Designing a binder for peptidyl-prolyl cis-trans isomerase

The target is peptidyl-prolyl cis-trans isomerase, in this sequence: MKKAIIATAKGEIELELFDKEAPNTVANFEKLATSGYYDGLIFHRVIPNFMIQGGCPDGTGCGGPGYHIDCEINSHKHGTGALSMAHAGKNTGGSQFFITHCPQRHLDGVHTVFGNVVKGQDVVDSIKMGDKMESVRVVDEA
The binder that serves as the first baseline is an 80-residue miniprotein: DLEEELRELEERFSPEAVRRLRRAMRRLRRLARRGRIGDEEFYEVLNEAFEGMPAEYAEEFYDFLQGYWSFLRREARRRR

Here is the predicted structure of the unmutated complex.
């Protein structure tokens, strides 16, 4: 099982990654994380009682890695701490992702859920706009 | 276009939510006129404006204020 670890000044967020249900999305996220792409990027869009969103290389919400990936819609739902791919329409995801504060079931079937928080939801809940991802790592767990 | 979008928001949201939005707009405009057009200025205004705001208001206000900030930044750059 793959896990992501997002380190912030407010603590670590640990997430299980759903590499069986969203293999290309997880592979893309892992590639970007491992290459240091997310290191130093911020959560540029933080909406109370909804989600935190980051992974934009220029912090504007309009940026990405120069390519898109297809949606991998699956049976995982936007519950509390869902890790999901941001996009500007079907099959337009790139590097941006969001993590939910609480259930957001109206997003089910629209965004690829590719992980979920297993530890550090309190850190997710404390993130404010402008807070940095000091590092994003992906590790394999037995 | 921003004025039309603002009017549509004002028709759907509480007077208090509208006052928060307009206060945020004024703060952003003052910052832009003083040449302070960085991302940190935007984050400070939004973080304050969103304290205690319900999610449905905050999302639409974020989208509007981001567009407004983009407009203000472009205007500030043209005047220099």
């Amino acid at each position: 099982m793959k896990k992501a670890i997002i380190a912030t000044a407010k603590g670590e967020i640990e997430l299980e990654l759903f590499d069986k249900e969203a293999p290309n999305t997880v592979a893309n996220f892992e590639k970007l994380a491992t290459s240091g792409y997310y290191d130093g990027l911020i959560f540029h869009r933080v909406i109370p009682n909804f989600m935190i969103q980051g992974g934009c290389p220029d912090g504007t919400g309009c940026g990405g890695p120069g390519y898109h990936i297809d949606c991998e819609i699956n049976s995982h739902k936007h519950g509390t701490g869902a890790l999901s791919m941001a996009h500007a329409g079907k099959n337009t995801g790139g590097s941006q992702f969001f993590i939910t504060h609480c259930p957001q079931r109206h997003l089910d079937g629209v965004h690829t859920v590719f992980g979920n928080v297993v530890k550090g939801q309190d850190v997710v809940d404390s993130i404010k706009m402008g807070d940095k991802m000091e590092s994003v790592r992906v590790v394999d767990e037995a | 276009d921003l004025e039309e979008e603002l009017r549509e928001l004002e028709e759907r949201f509480s007077p208090e939510a509208v006052r928060r939005l307009r206060r945020a707009m004024r703060r952003l405009r003052r910052l832009a006129r003083r040449g302070r057009i960085g991302d940190e200025e935007f984050y400070e205004v939004l973080n304050e404006a969103f304290e205690g705001m319900p999610a449905e208001y905050a999302e639409e206000f974020y989208d509007f204020l981001q567009g407004y900030w983009s407009f203000l930044r472009r205007e500030a750059r043209r005047r220099r």
Every structure here, and every verdict on binding, is computed by a model rather than measured.

1. Is the variant with Y43F and E59V a stronger binder? Yes, much stronger by prediction, and both substitutions enter the baseline. Residue 43 is on the binder's third helix, where Tyr43 lies against the target's Ile42, Met129 and Gly130 and hydrogen-bonds to the backbone of the target's Gly59. Phe43 gives up that bond, keeps the three neighbors and adds the target's His44. On helix 4, Glu59 forms a salt bridge with the target's Arg45 and touches the target's Phe50; Val59 trades the salt bridge for contact with the target's Ile47 and Phe50. The likely reason is that greasy side chains suit these largely nonpolar neighbors better than polar ones, though the pair is tested together and the credit can't be divided.

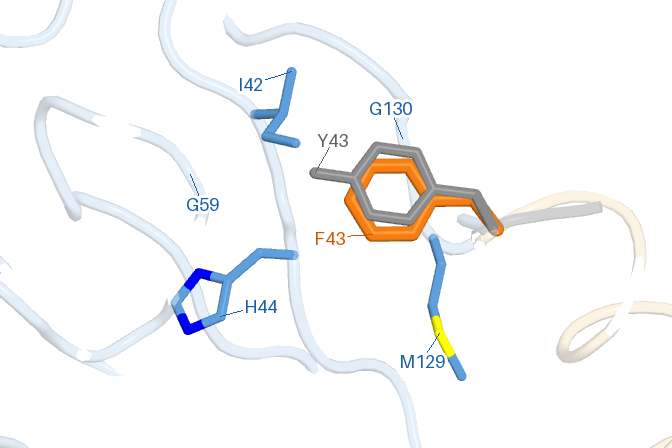
Close-up of Y43F, with the old side chain in gray, the new one in orange and the target's Ile42, His44, Gly59, Met129 and Gly130 in blue. Each close-up shows one of several predicted models, with close polar atoms joined by dashes; some don't hold up in repeat predictions, and the text doesn't count them.

2. Pick the right word for the predicted binding of the variant with Y62S and Q66L: stronger or weaker? Weaker, and by a wide margin, so the baseline stands. Both residues are on helix 4. In the baseline, Tyr62 hydrogen-bonds to the backbone of the target's His44 and lies against the target's Arg45, Ile47 and Met129, while Gln66 hydrogen-bonds to the backbone of the target's Thr60. The model can't place this variant reliably, so its new contacts are unknown. A plausible reading is that serine is too small to fill tyrosine's place and that leucine, having no polar group, can't make glutamine's hydrogen bond. Which loss matters more is left open.

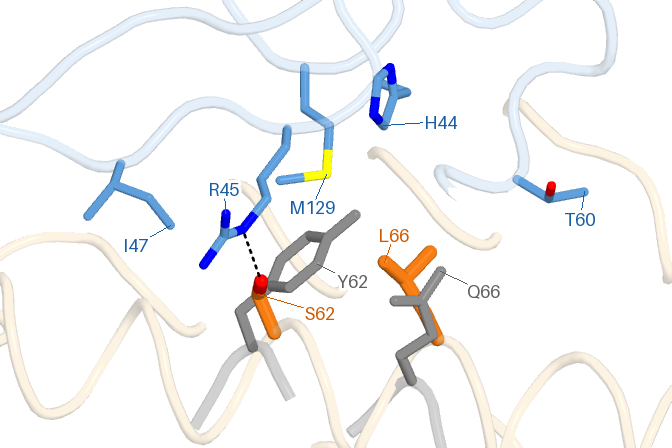
Close-up of Y62S and Q66L, with the target's His44, Arg45, Ile47, Thr60 and Met129.

3. Would L46F together with A55K leave the binder binding the target any differently from the baseline? Yes, far more weakly, according to the prediction, and neither substitution is kept. Leu46, on helix 3, rests on the target's Met129. Ala55, at the start of helix 4, makes only light contact with the target's Ile47, Pro48, Asn49 and Phe50. No trustworthy placement comes out for the variant, so what Phe46 and Lys55 touch can't be said. One inference is that a long, charged lysine is a poor replacement for a tiny alanine beside uncharged target residues. The larger ring at position 46 could also contribute, and this pair doesn't separate the two.

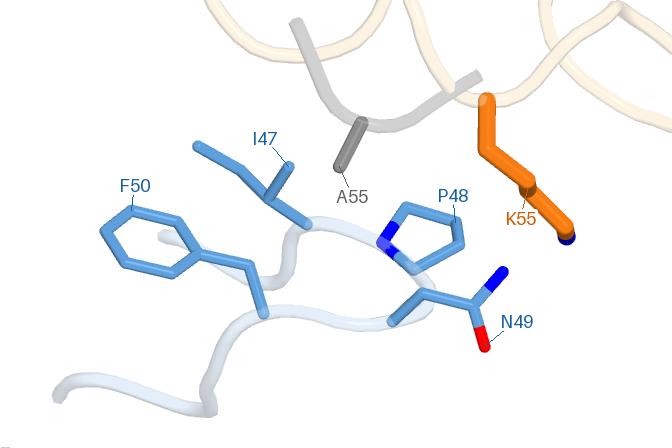
Close-up of A55K, with the target's Ile47, Pro48, Asn49 and Phe50.

4. With F50H and Y62R made together, how does the variant look for binding? Poor; predicted binding deteriorates sharply, and the baseline is unchanged. The binder's Phe50, on helix 3, packs against the target's Ile47, Pro48 and Met129. Tyr62 again supplies its hydrogen bond to the backbone of the target's His44 and its contacts with the target's Arg45, Ile47 and Met129. The variant's pose is too uncertain to read. Charge offers a likely explanation: Arg62 would bring a positive group to a spot where the target already has one, on Arg45. The change at position 50 may add to the damage, since histidine is more polar than phenylalanine.

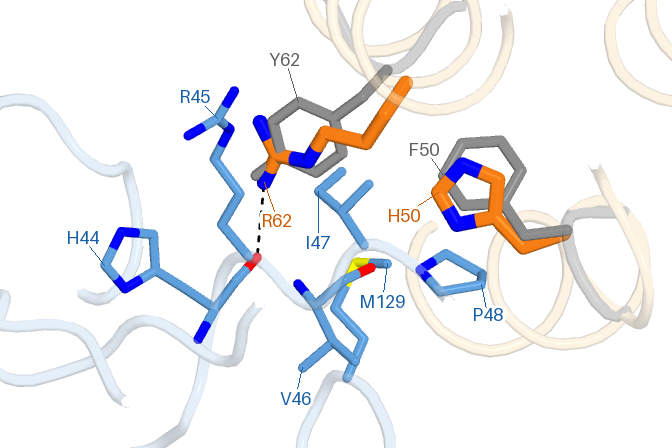
Close-up of Y62R and F50H, with the target's His44, Arg45, Val46, Ile47, Pro48 and Met129.

5. Is the variant with E40V and Q66N a stronger binder? No, it's predicted to be a much weaker one, and the baseline stays put. Residue 40, on helix 3, has no steady contact with the target either before or after. Position 66 does change: Gln66 hydrogen-bonds to the backbone of the target's Thr60, whereas Asn66 has no lasting contact. The binder's Ala58 also loses its contact with the target's Ile47. Asparagine carries the same kind of polar group as glutamine on a shorter side chain, so it probably falls short. That makes Q66N the more likely culprit, although E40V isn't tested alone.

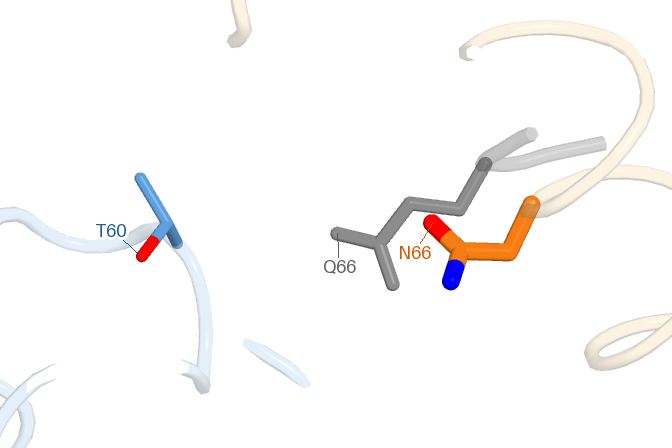
Close-up of Q66N, with the target's Thr60.

6. Pick the right word for the predicted binding of the variant with Y57E and A58G: stronger or weaker? Stronger, by a plain margin, and both substitutions join the baseline. Both positions are on helix 4. Residue 57 has no steady target contact as tyrosine or as glutamate. Ala58 packs against the target's Ile47, and Gly58 only grazes it. The binder's Val59 loses its contact with Ile47 too, but the backbone of the binder's Met53, in the loop before the helix, gains a hydrogen bond to the target's Asn49. Perhaps the smaller glycine lets this part of the binder settle differently. The contacts alone don't settle why the variant gains, or which substitution is responsible.

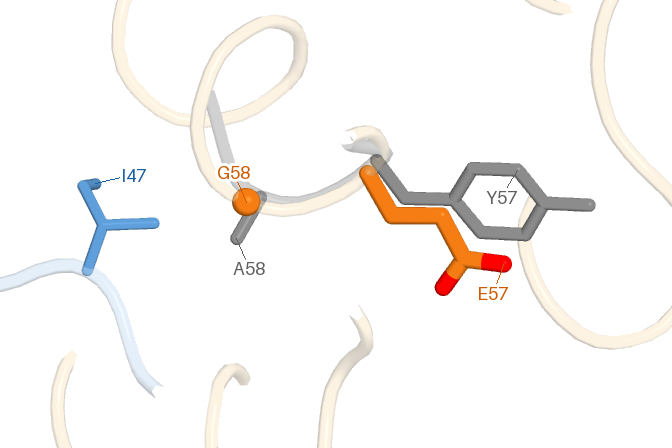
Close-up of A58G and Y57E, with the target's Ile47.

7. Would L46M and M53L, made together, leave the binder binding the target any differently from the baseline? Yes, more weakly, the model predicts, so neither is adopted. Met46 does the same job as Leu46, resting on the target's Met129. The visible change is in the loop, where the backbone of Met53 hydrogen-bonds to the target's Asn49 and Leu53 has no steady contact. Losing that bond may account for the decline. Since the backbone makes it, the side chain can affect it only indirectly, and the contacts don't show how.

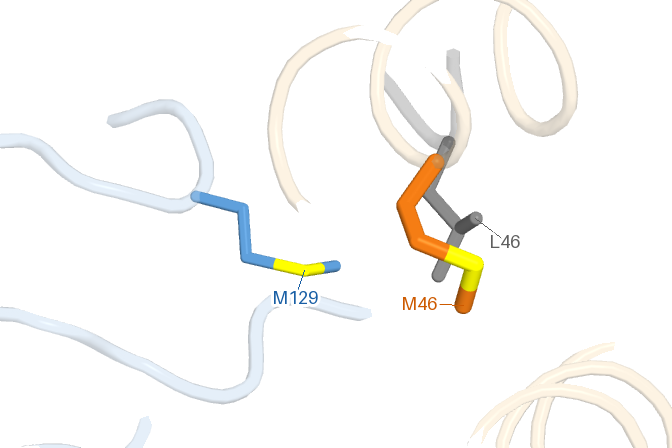
Close-up of L46M, with the target's Met129.

8. With P15A and Q66H in place, how does the variant look for binding? Unremarkable, with predicted binding about level, and the baseline is kept. Residue 15, on helix 2, has no steady contact with the target as proline or as alanine. At position 66, histidine takes over glutamine's hydrogen bond to the backbone of the target's Thr60. Both side chains are polar and able to hydrogen-bond, which probably explains why the exchange costs so little.

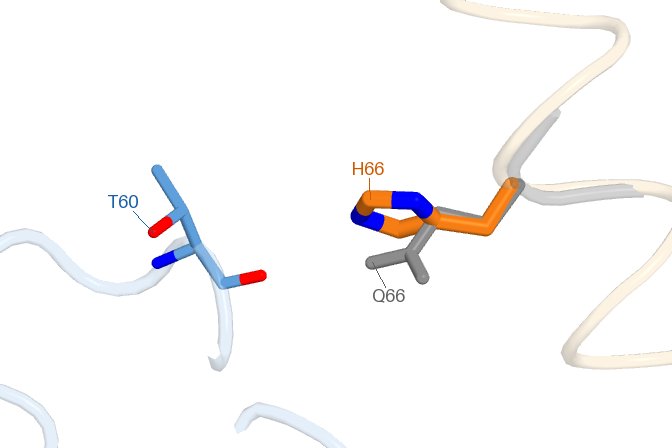
Close-up of Q66H, with the target's Thr60.

9. Is the variant with F50L and Y62E a stronger binder? No, it's a weaker binder by prediction, and the baseline carries on. Leu50 keeps the target's Pro48 but loses its Ile47 and Met129. Glu62 gains a salt bridge with the target's Arg45 and still touches Ile47, but it gives up Met129 and the hydrogen bond to the backbone of His44. Elsewhere, the binder's Gln66 loses its bond to the target's Thr60, while its Ala55 and Val59 pick up the target's Phe50 and Ile47 respectively. Opposite charges do attract here, yet the new salt bridge apparently doesn't make up for what the two aromatic residues supplied.

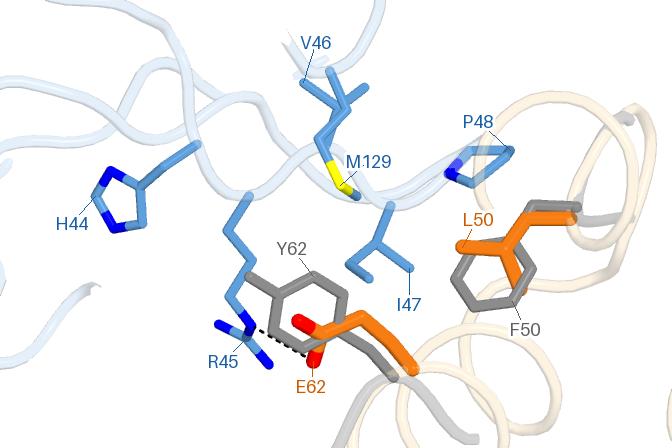
Close-up of Y62E and F50L, with the target's His44, Arg45, Val46, Ile47, Pro48 and Met129.

10. Pick the right word for the predicted binding of the variant with V59I and Q66H: stronger or weaker? Neither; about equal, so the baseline remains as it is. Ile59 packs on the target's Phe50 just as Val59 does, and His66 again hydrogen-bonds to the backbone of the target's Thr60. Valine and isoleucine are both nonpolar and close in size, so it's reasonable that one stands in for the other.

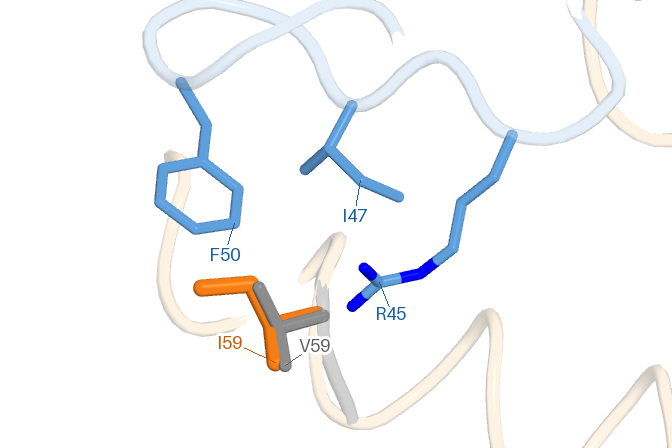
Close-up of V59I, with the target's Arg45, Ile47 and Phe50.

11. Would V59F and Y62W together leave the binder binding the target any differently from the baseline? Yes, far more weakly, in the model's estimate, and both are dropped. Phe59 actually touches more of the target than Val59 does, reaching Arg45 and Ile47 as well as Phe50. Trp62, however, keeps only Arg45 and Met129, losing Ile47 and the hydrogen bond to the backbone of His44. The extra bulk at the two positions may fit badly, and the lost bond may hurt as well. Either way, added contact at one residue doesn't guarantee better predicted binding.

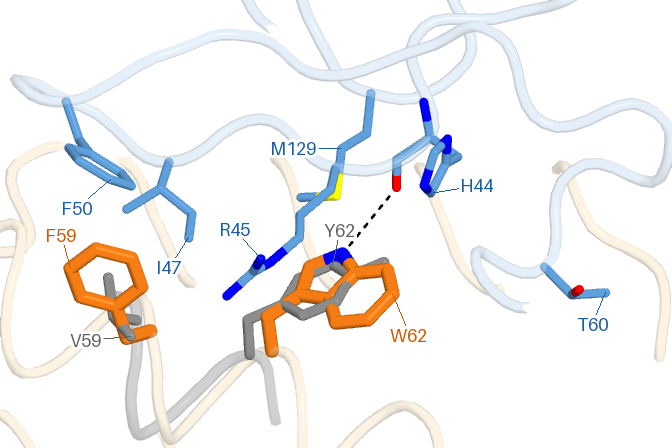
Close-up of Y62W and V59F, with the target's His44, Arg45, Ile47, Phe50, Thr60 and Met129.

12. With A55Y and G58M combined, how does the variant look for binding? Poor; predicted binding falls steeply, and the baseline is retained. Ala55 sits against the target's Asn49, and Gly58 just brushes the target's Ile47. The model has no dependable pose for the variant, so the contacts of Tyr55 and Met58 remain unknown. Size is the natural suspect: two of the smallest residues on helix 4 become much larger where the helix lies close to the target. Which one does more harm can't be told.

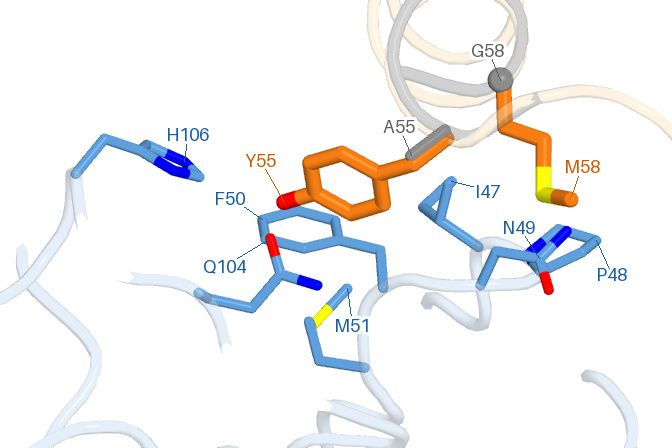
Close-up of A55Y and G58M, the variant laid onto the earlier design's pose, with the target's Ile47, Pro48, Asn49, Phe50, Met51, Gln104 and His106.

13. Is the variant with F50I and D63S a stronger binder? No, it's a far weaker one by prediction, and the baseline holds. The binder's Phe50 packs on the target's Ile47, Pro48 and Met129, while Asp63, on helix 4, only skims the target's Arg45. The variant's placement is unreliable. Isoleucine is nonpolar but lacks an aromatic ring, so it may cover those three target residues less well. Removing the negative charge of Asp63 near Arg45 might also matter, and the pair doesn't tell them apart.

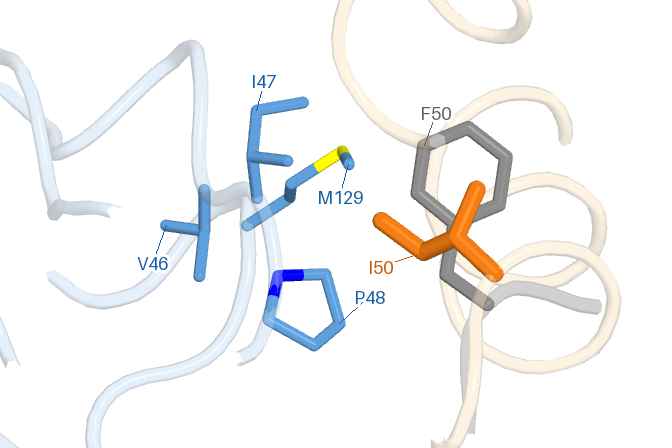
Close-up of F50I, the variant laid onto the earlier design's pose, with the target's Val46, Ile47, Pro48 and Met129.

14. Pick the right word for the predicted binding of the variant with D39M and P54T: stronger or weaker? Stronger, plainly so, and both substitutions pass into the baseline. Asp39, on helix 3, has no steady contact with the target, while Met39 lightly touches the target's Gly59. In the loop, Thr54 brushes the target's Pro48 just as Pro54 does. Exchanging a charged side chain for a nonpolar one at position 39 may help a little, but such slight contacts don't really explain the gain.

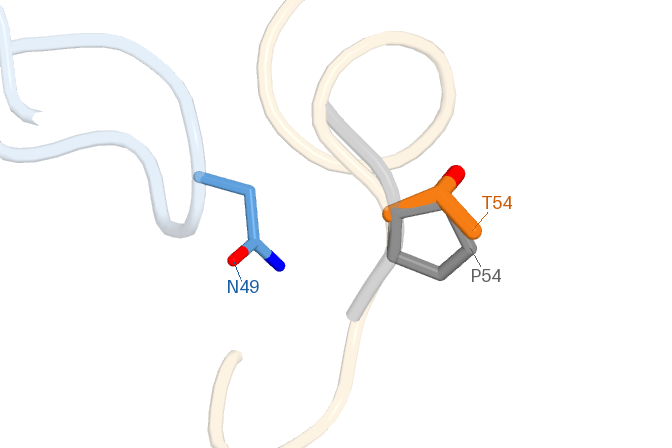
Close-up of P54T, with the target's Asn49.

15. Would F43Y with T54A leave the binder binding the target any differently from the baseline? Yes, more weakly, the prediction says, so Phe43 and Thr54 stay. Tyr43 keeps all of Phe43's neighbors, the target's Ile42, His44, Met129 and Gly130, and regains the hydrogen bond to the backbone of Gly59. Ala54 touches the target's Pro48 as lightly as Thr54 does. On contacts alone the variant should do no worse, so they don't explain the result. It does agree with the first variant, where phenylalanine at position 43 also accompanies the better prediction, though another substitution is present both times.

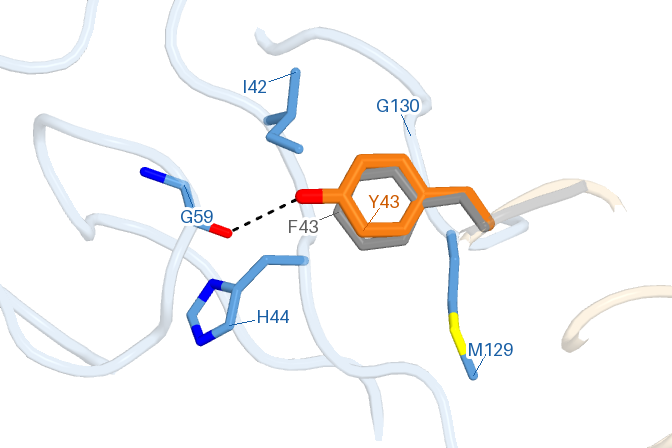
Close-up of F43Y, with the target's Ile42, His44, Gly59, Met129 and Gly130.

16. With F50N and E60A introduced, how does the variant look for binding? Unremarkable, with predicted binding essentially unchanged, and the baseline isn't replaced. Asn50 loses the target's Ile47 and Met129 but keeps Pro48 and hydrogen-bonds to the backbone of the target's Val46. The binder's Val59 also regains contact with Ile47. Residue 60, on helix 4, has no steady target contact in either form. The new polar contact probably offsets the lost packing, which suggests that position 50 can work in more than one way.

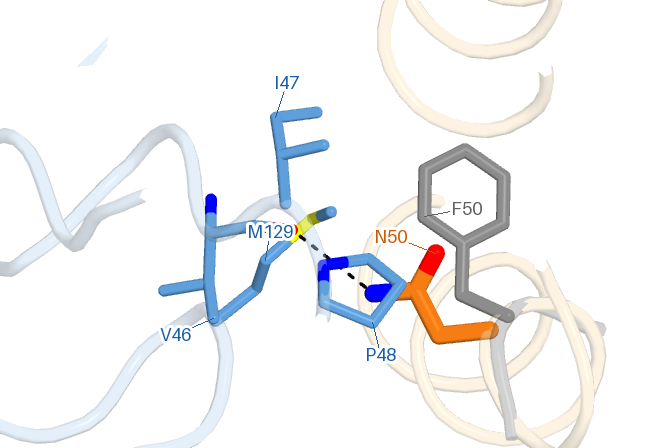
Close-up of F50N, with the target's Val46, Ile47, Pro48 and Met129.

Which design is best overall, then? It is the baseline as it stands after the sixteenth variant, with D39M, Y43F, P54T, Y57E, A58G and E59V relative to the starting binder. It is predicted to bind far more strongly than that starting point, and its modelled interface is confident. Its sequence is: DLEEELRELEERFSPEAVRRLRRAMRRLRRLARRGRIGMEEFFEVLNEAFEGMTAEEGVEFYDFLQGYWSFLRREARRRR

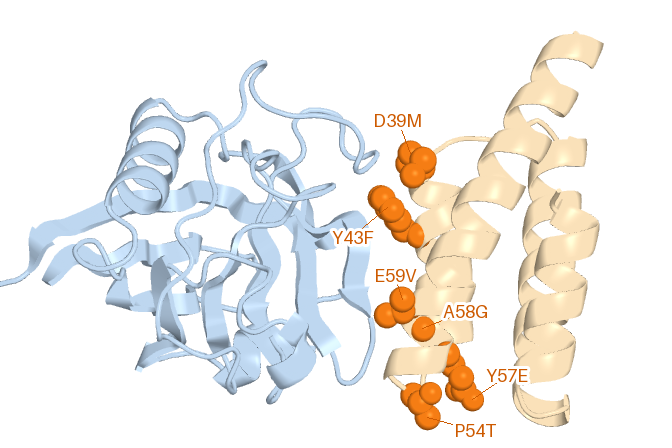
The whole final complex, with the target in pale blue, the binder in pale orange and the side chains that differ from the start shown as orange spheres.

What does this target want from a binder? The predictions favor two neighboring helices, 3 and 4, that combine nonpolar packing with a few well-placed hydrogen bonds. On helix 3, they lean toward phenylalanine at 43, against the target's Ile42, His44, Met129 and Gly130. Leucine serves at 46, on Met129; methionine keeps that contact, but its only test comes with a loop change and a weaker prediction. Asn47, which contacts Lys128 and Met129 and hydrogen-bonds to the latter's backbone, is never varied. Position 50 does well with phenylalanine, and asparagine looks equally acceptable, while histidine, leucine and isoleucine all appear in weaker variants.

In the loop, the backbone bond from Met53 to the target's Asn49 seems worth keeping. On helix 4, small residues are favored at 55 and 58, and a modest nonpolar one, valine or isoleucine, at 59. Tyrosine is the safest choice at 62: serine, arginine, glutamate and tryptophan all come with weaker predictions, though always alongside a second substitution. Position 66 calls for a side chain that reaches the backbone of Thr60, as glutamine and histidine do.

What is best avoided? Bulk at 55 and 58, positive charge near the target's Arg45, and a short or nonpolar side chain at 66. It's also unwise to judge a substitution by its contacts alone, because some variants gain contacts or hydrogen bonds and are still predicted to bind more weakly.